# Design review: an antibody Fv against a Brevibacillus DUF910 family protein

The binder covers a largely helical surface of a DUF910 family protein from Brevibacillus, where exposed leucine, methionine and phenylalanine side chains lie among many charged groups. Every structure and binding outcome here comes from computation, not from experiment.

Target sequence: MSDRNTFHLPEFLRRFQIMIYTGDPLGDWLMIEDEIRDLLTSKVIDKEEFSLAMKEIDKRKRMYADETQ

Starting Fv: VH: QVQLQESGPGLVKPSETLSLTCTVSGYVNISYIFINWIRQPFGKGLEWMGYILGRKNPYFNPSLKNRVTISRDTSKNQFSLKLSSVTAADTAVYYCARSLWGSGFQYWGQGTTVTVSS VL: DIQMTQSPSSLSASVGDRVTITCRASQDINSFINWYQQKPGKAPKLLIYYADKLYSGVPSRFSGSGSGTDYTFTISSLQPEDIATYFCQQVFLYPFTFGGGTKLEIK

Modelled complex:
Amino acid sequence: MSDRNTFHLPEFLRRFQIMIYTGDPLGDWLMIEDEIRDLLTSKVIDKEEFSLAMKEIDKRKRMYADETQ
Amino acid sequence: QVQLQESGPGLVKPSETLSLTCTVSGYVNISYIFINWIRQPFGKGLEWMGYILGRKNPYFNPSLKNRVTISRDTSKNQFSLKLSSVTAADTAVYYCARSLWGSGFQYWGQGTTVTVSS
Amino acid sequence: DIQMTQSPSSLSASVGDRVTITCRASQDINSFINWYQQKPGKAPKLLIYYADKLYSGVPSRFSGSGSGTDYTFTISSLQPEDIATYFCQQVFLYPFTFGGGTKLEIK
Repeated sequence: MSDRNTFHLPEFLRRFQIMIYTGDPLGDWLMIEDEIRDLLTSKVIDKEEFSLAMKEIDKRKRMYADETQ
Repeated sequence: QVQLQESGPGLVKPSETLSLTCTVSGYVNISYIFINWIRQPFGKGLEWMGYILGRKNPYFNPSLKNRVTISRDTSKNQFSLKLSSVTAADTAVYYCARSLWGSGFQYWGQGTTVTVSS
Repeated sequence: DIQMTQSPSSLSASVGDRVTITCRASQDINSFINWYQQKPGKAPKLLIYYADKLYSGVPSRFSGSGSGTDYTFTISSLQPEDIATYFCQQVFLYPFTFGGGTKLEIK
């Protein structure tokens, strides 16, 4: 009861075997997001998991974009 | 700074194919850019036409009924939009836009007007 | 397709007024909604993403809120440079769809 479910992006990606490495981290994250959208469309994940994954990826993209700007 | 620029003929005859180019500058590898095409008839709303991302097959809005093709040419830092069998209803300003955050569009071209007329 | 019903289609307000624009989605979009400003002859500019996140460089007088199917965009104190048309966009499911727009004018 005191334990909260915490979303963990690396575990999520591993569970669905999403492995994208192209040498362009922003491009990699964008392609990962597109894979996750396919999971939602196919009803493999629910809207809550989708939302958590997408927002976490967006946070990671923002960190990278700030560094490259 | 990433910049996008649409180009192509401003006038297209009915039943022909509209062909536009989006040129990307200020970015090193366009093979992985998330590019969308959006159009807007004068004084009207926006219609998302489809996208291309990385090496994935492009996705097209079903409302355009197989008339749309989106492709990339990485050797020229360019993306192409083709819309076949045009009618007056396809007269609009056409934009290309890059998606980064929240699946929203942060970088837009200035837009190019295409008129479909005899 | 998810329909986005935006209201009002136009409105006039005075400098300093609080302005509110709404979008209703035809189904739950779980806060996957963005808001854009478009000035005449120009491309839209992103203001708000994920319902309530302010895009970088956007003035803090702009905000968004809502959940489920009902979303609101607010300008807390209208400025003369805010004359524009505003659009919402759902980004939950393809095809992405836009609201019909709200033309904002200054009295």

Binder residues carry H: for the heavy chain or L: for the light chain, and target residues have no prefix. Numbering is sequential along each chain.

At the start, CDR-H1 and CDR-H2 cover L30, M31 and D34, while CDR-H3 lies along D58, K61 and R62. The light chain surrounds R37 and extends over L40, K47 and F50. Each variant is built on the best design so far, called the parent sequence, and compared with it.

## 1. H:G102->F

H:G102, in CDR-H3, hydrogen bonds to D58 through its backbone. The change increases the binder's predicted affinity and is carried forward.

The new ring lies against M54, K55 and D58. The backbone bond and the L:Y50 contact with D58 disappear, while L:L93 reaches T41. Covering methionine and the aliphatic part of lysine probably outweighs the lost bond.

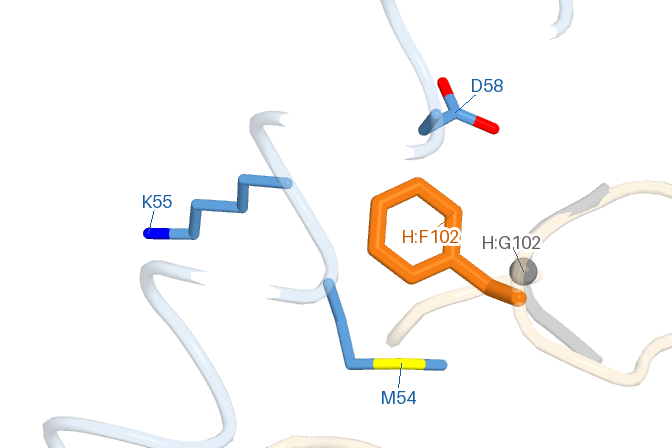
H:G102->F beside M54, K55 and D58, with the old side chain gray, the new one orange and target residues blue. Dashes in these pictures mark polar contacts in a single prediction; the discussion ignores those that don't recur across predictions.

## 2. L:L93->G + L:F96->L

In CDR-L3, L:L93 touches L40 and T41, and L:F96 rests against R37. This variant is expected to bind far more weakly than the parent sequence.

No reliable bound arrangement emerges. Lost nonpolar surface and a more flexible loop are plausible causes, but the two changes cannot be separated.

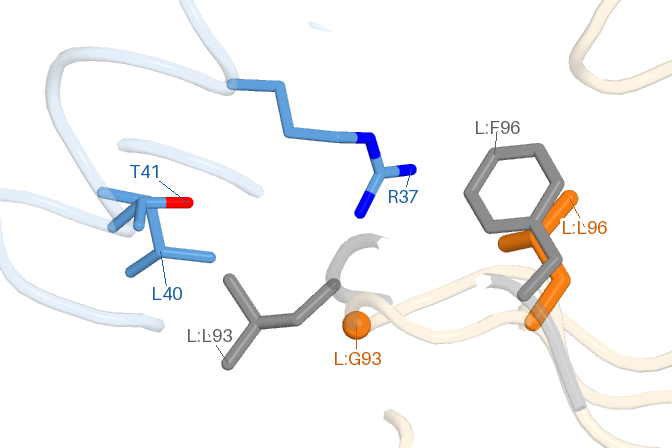
L:L93->G + L:F96->L, shown with R37, L40 and T41.

## 3. L:L93->A

Here the leucine beside L40 and T41 changes alone. With alanine, modelled binding is far worse.

L:A93 loses both contacts and only grazes R37. A methyl group seems too short to cover this patch.

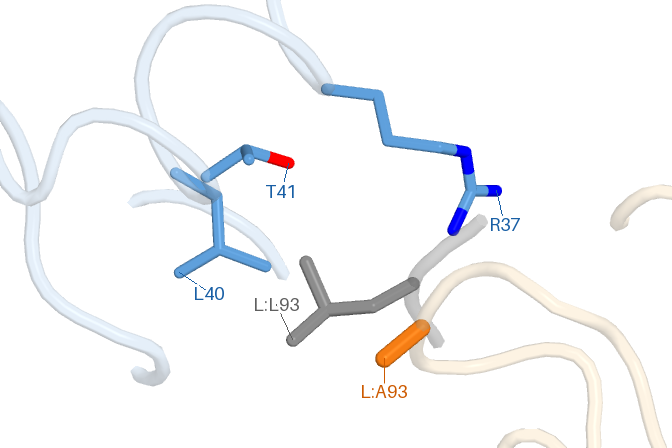
L:L93->A near R37, L40 and T41.

## 4. H:W101->L

H:W101, in CDR-H3, lies across K61, R62 and A65. Against the target, the variant is predicted to perform about on par with the parent sequence, which stays in place.

Leucine contacts D58 and R62, and neighbouring H:L100 picks up L30. The large indole ring appears dispensable in this setting.

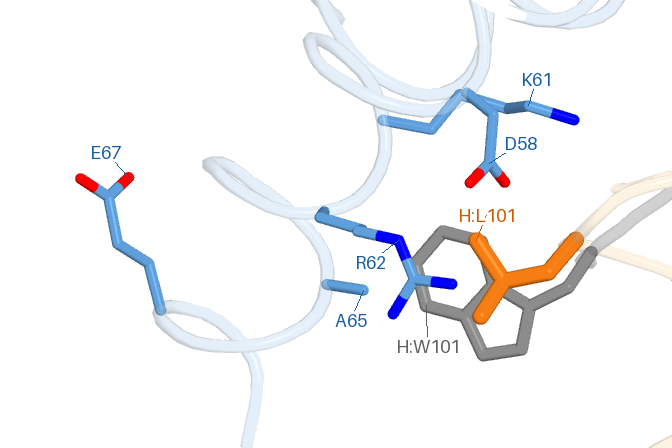
H:W101->L among D58, K61, R62, A65 and E67.

## 5. L:N30->K + L:Y94->Q

L:N30, in CDR-L1, touches K47 and hydrogen bonds to its backbone and to S51. L:Y94, in CDR-L3, bonds to D34 and leans on R37. Placed in the parent sequence, these changes shift predicted binding sharply for the worse.

The complex is too uncertain to assign contacts. Lysine may be repelled by K47, and glutamine removes a ring beside R37, so either could contribute.

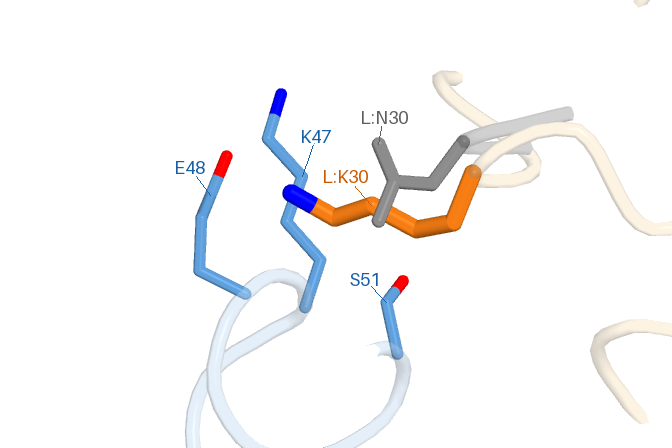
L:N30->K laid onto the parent's pose, with K47, E48 and S51.

## 6. H:N29->T + H:Y51->L

H:N29, in CDR-H1, only brushes D24, while H:Y51, in CDR-H2, touches and hydrogen bonds to D34. For this pair, computed binding is lower.

Neither new residue holds a lasting contact, although H:Y59 gains hydrogen bonds to D34 and D38. Given that compensation, the contacts do not clearly explain the decline.

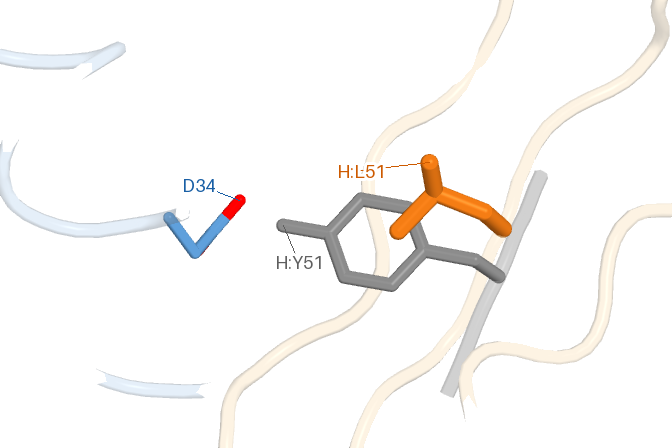
H:Y51->L, shown with D34.

## 7. L:F92->K

L:F92, in CDR-L3, sits against L40, K47 and F50, and its backbone bonds to R37. The change greatly decreases the binder's predicted affinity.

The binder cannot be placed with confidence. A positive charge is probably a poor match for a nonpolar patch bordered by K47 and R37.

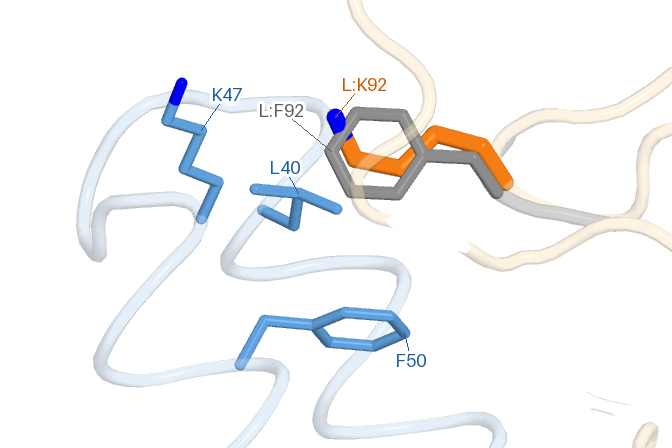
L:F92->K laid onto the parent's pose, with L40, K47 and F50.

## 8. H:S103->D + L:N30->D

H:S103, in CDR-H3, hydrogen bonds to R37, and L:N30 engages K47 and S51. The variant is expected to show much weaker binding than the parent sequence.

L:D30 keeps the S51 bond and trades K47 for a salt bridge with K55, while H:D103 lies close to the similarly charged D58. H:L100 loses its backbone bond to K61, and packing against D34 and A65 thins. Repulsion that disturbs CDR-H3 is a plausible cause, though neither change is isolated.

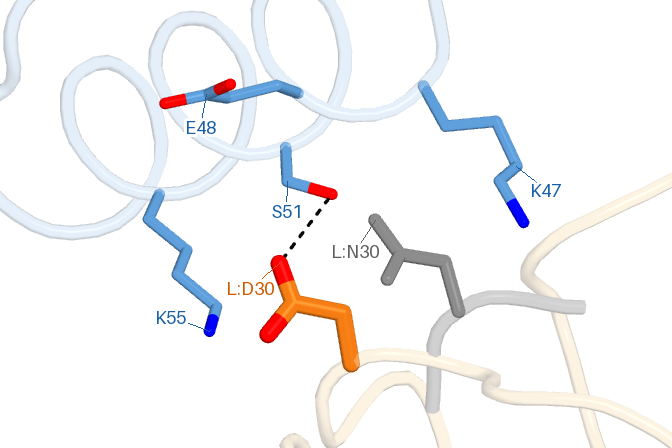
L:N30->D near K47, E48, S51 and K55.

## 9. H:L100->F

H:L100, in CDR-H3, touches L26 and bonds through its backbone to K61. Under this change, modelled binding is worse.

Phenylalanine keeps both interactions and reaches L30, but H:F34 loses its own contact with L30. The larger ring may simply displace a useful neighbour.

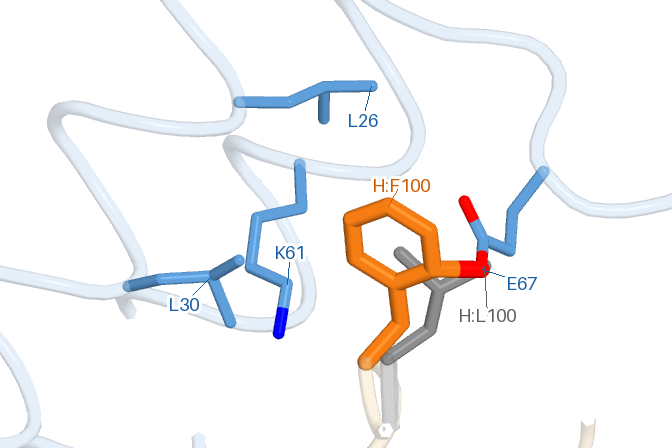
H:L100->F, shown with L26, L30, K61 and E67.

## 10. H:W101->F + L:F92->L

H:W101 spans K61, R62 and A65, and L:F92 covers L40, K47 and F50. The variant is predicted to perform better than the parent sequence, and both changes are carried forward.

H:F101 meets K61, R62, D66 and E67, while L:L92 preserves the old contacts, including the backbone bond to R37. H:R98 and H:Y107 now bond to the backbones of Q69 and T68, respectively. H:L100 gains L30, and L:D28 loses its salt bridge with K47. Closer engagement of the target's C-terminal tail may explain the gain, which belongs to the pair.

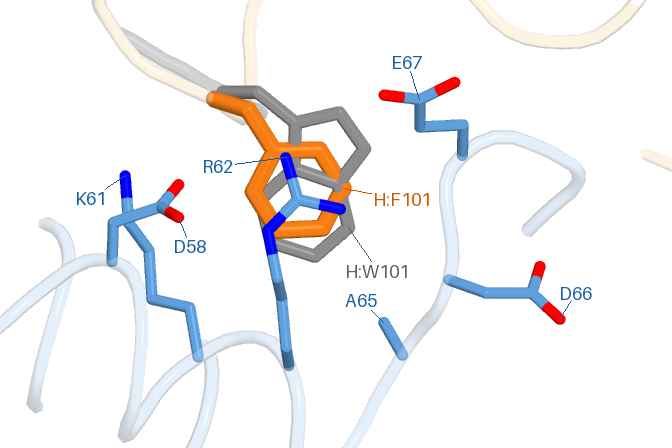
H:W101->F among D58, K61, R62, A65, D66 and E67.

## 11. L:Y50->E + L:L93->M

L:Y50, in CDR-L2, bonds to S51 and lies along K55, while L:L93 touches L40. In the parent sequence, these changes cause a large unfavorable shift in computed binding.

Glutamate finds no stable partner, even in K55, and methionine touches T41 instead of L40. L:D28 gains a backbone bond to K47, but heavy chain contacts with Q69, D66 and L30 are lost. Uncovering K55, L40 or both may be responsible.

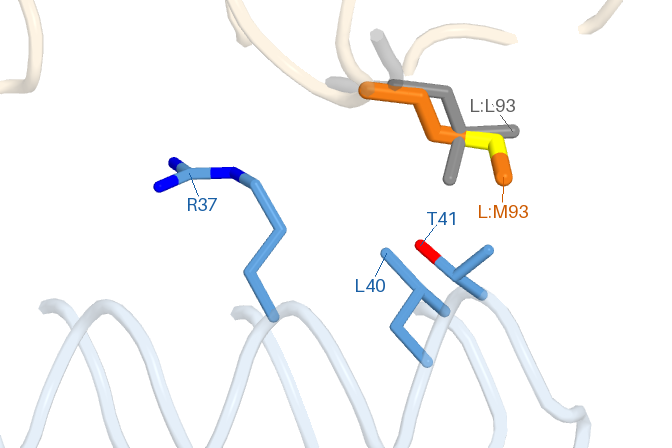
L:L93->M near R37, L40 and T41.

## 12. H:Y51->V + L:N30->V

H:Y51 touches and bonds to D34, and L:N30 touches K47 and bonds to its backbone. For this pair, predicted binding is higher, and the variant becomes the parent sequence.

H:V51 makes no persistent contact, while L:V30 rests on K47. H:Y59 meets D34, H:F34 reaches E33 and L:Q27 bonds to K47, although L:Y94 loses its D34 bond and L:D28 its packing against K47. The benefit may come from neighbours settling differently, and neither valine can be credited alone.

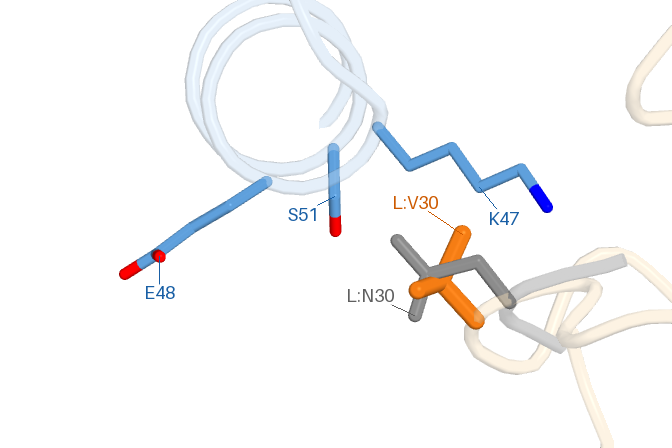
L:N30->V beside K47, E48 and S51.

## 13. H:F101->L + H:S103->Y

H:F101 contacts K61, R62 and A65 through E67, and H:S103 bonds to R37. Together the changes greatly decrease the binder's modelled affinity.

Tyrosine lies against E33, R37 and M54, but leucine only skims D58 and K61. L:Y49 and L:Y55 lose contacts with E67, and H:F34 loses E33, despite gains at H:Y32 and L:Y94. Since leucine is tolerated in variant 4, crowding by tyrosine is plausible, though the newer tail contacts may also depend on H:F101.

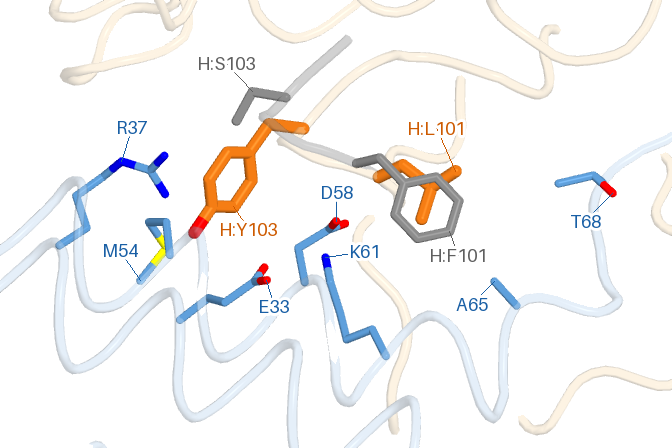
H:F101->L + H:S103->Y, shown with E33, R37, M54, D58, K61, A65 and T68.

## 14. H:F34->I + L:Y55->D

H:F34, in CDR-H1, covers L30 and E33. L:Y55, in CDR-L2, touches E67 and bonds to its backbone. The variant is predicted to show weaker binding than the parent sequence.

Isoleucine retains only L30, and aspartate has no consistent partner. Heavy chain contacts with D66, T68 and Q69 disappear, while CDR-H1 gains bonds to T22 and D24. An added negative charge may push away the acidic tail, although the smaller isoleucine could also matter.

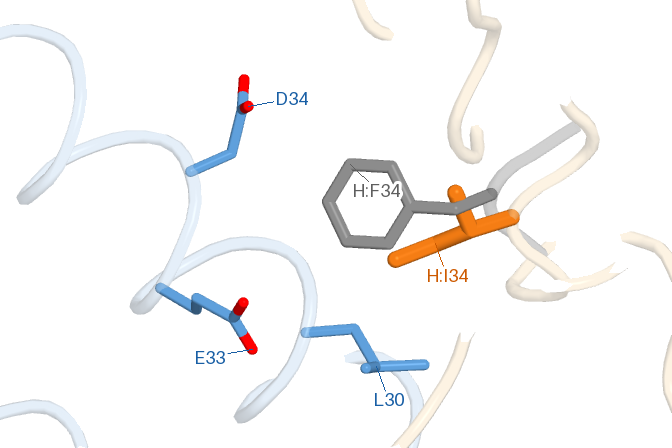
H:F34->I near L30, E33 and D34.

## 15. H:L53->W

H:L53, in CDR-H2, fits against L30, M31 and D34. With tryptophan, predicted binding is worse.

The indole touches and hydrogen bonds to D34 but gives up L30 and M31. H:K56 and H:Y59 lose their packing against D34, and H:F34 loses E33. The new bond apparently does not repay the lost nonpolar fit.

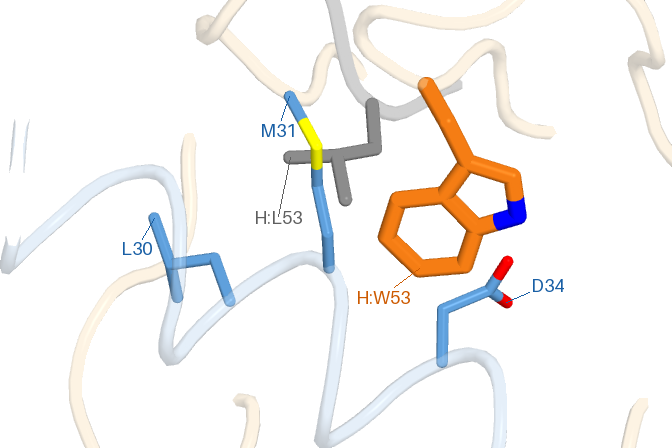
H:L53->W, shown with L30, M31 and D34.

## The final design and what the target wants

Variant 12 is the best overall, with a confidently modelled interface and far better predicted binding than the start. It carries H:Y51->V + H:W101->F + H:G102->F + L:N30->V + L:F92->L.

Final Fv: VH: QVQLQESGPGLVKPSETLSLTCTVSGYVNISYIFINWIRQPFGKGLEWMGVILGRKNPYFNPSLKNRVTISRDTSKNQFSLKLSSVTAADTAVYYCARSLFFSGFQYWGQGTTVTVSS VL: DIQMTQSPSSLSASVGDRVTITCRASQDIVSFINWYQQKPGKAPKLLIYYADKLYSGVPSRFSGSGSGTDYTFTISSLQPEDIATYFCQQVLLYPFTFGGGTKLEIK

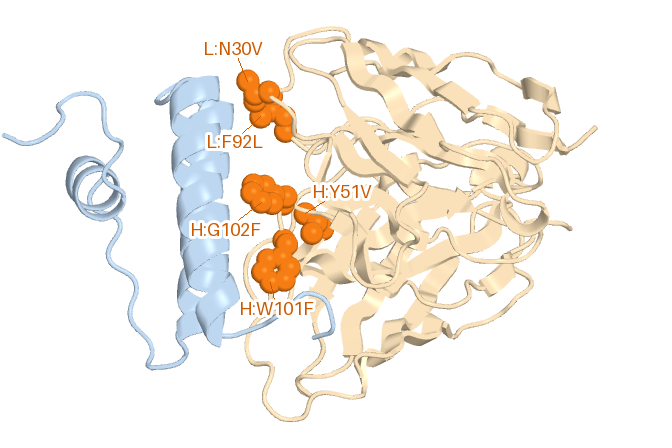
The final complex, with the target pale blue, the binder pale orange and side chains that differ from the start as orange spheres.

The predictions favor well-sized nonpolar side chains over the exposed hydrophobic patches. Single changes support phenylalanine at H:102 against M54 and K55, leucine at L:93 against L40, and leucines at H:53 and H:100 near L30. At L:92, leucine or phenylalanine suits the patch around F50.

Paired changes give less certain support to phenylalanine at H:101 and tyrosine at L:55 along the tail, valines at H:51 and L:30, and a small serine at H:103 beside R37. The favored design also keeps aromatic rings at H:34, L:50, L:94 and L:96.

The predictions argue against shortening L:L93, enlarging H:L53 or H:L100, and placing lysine at L:92. Every variant that introduces a charged residue fares worse, even one that forms a salt bridge. Charged as this surface is, its modelled preference is for close, uncharged packing.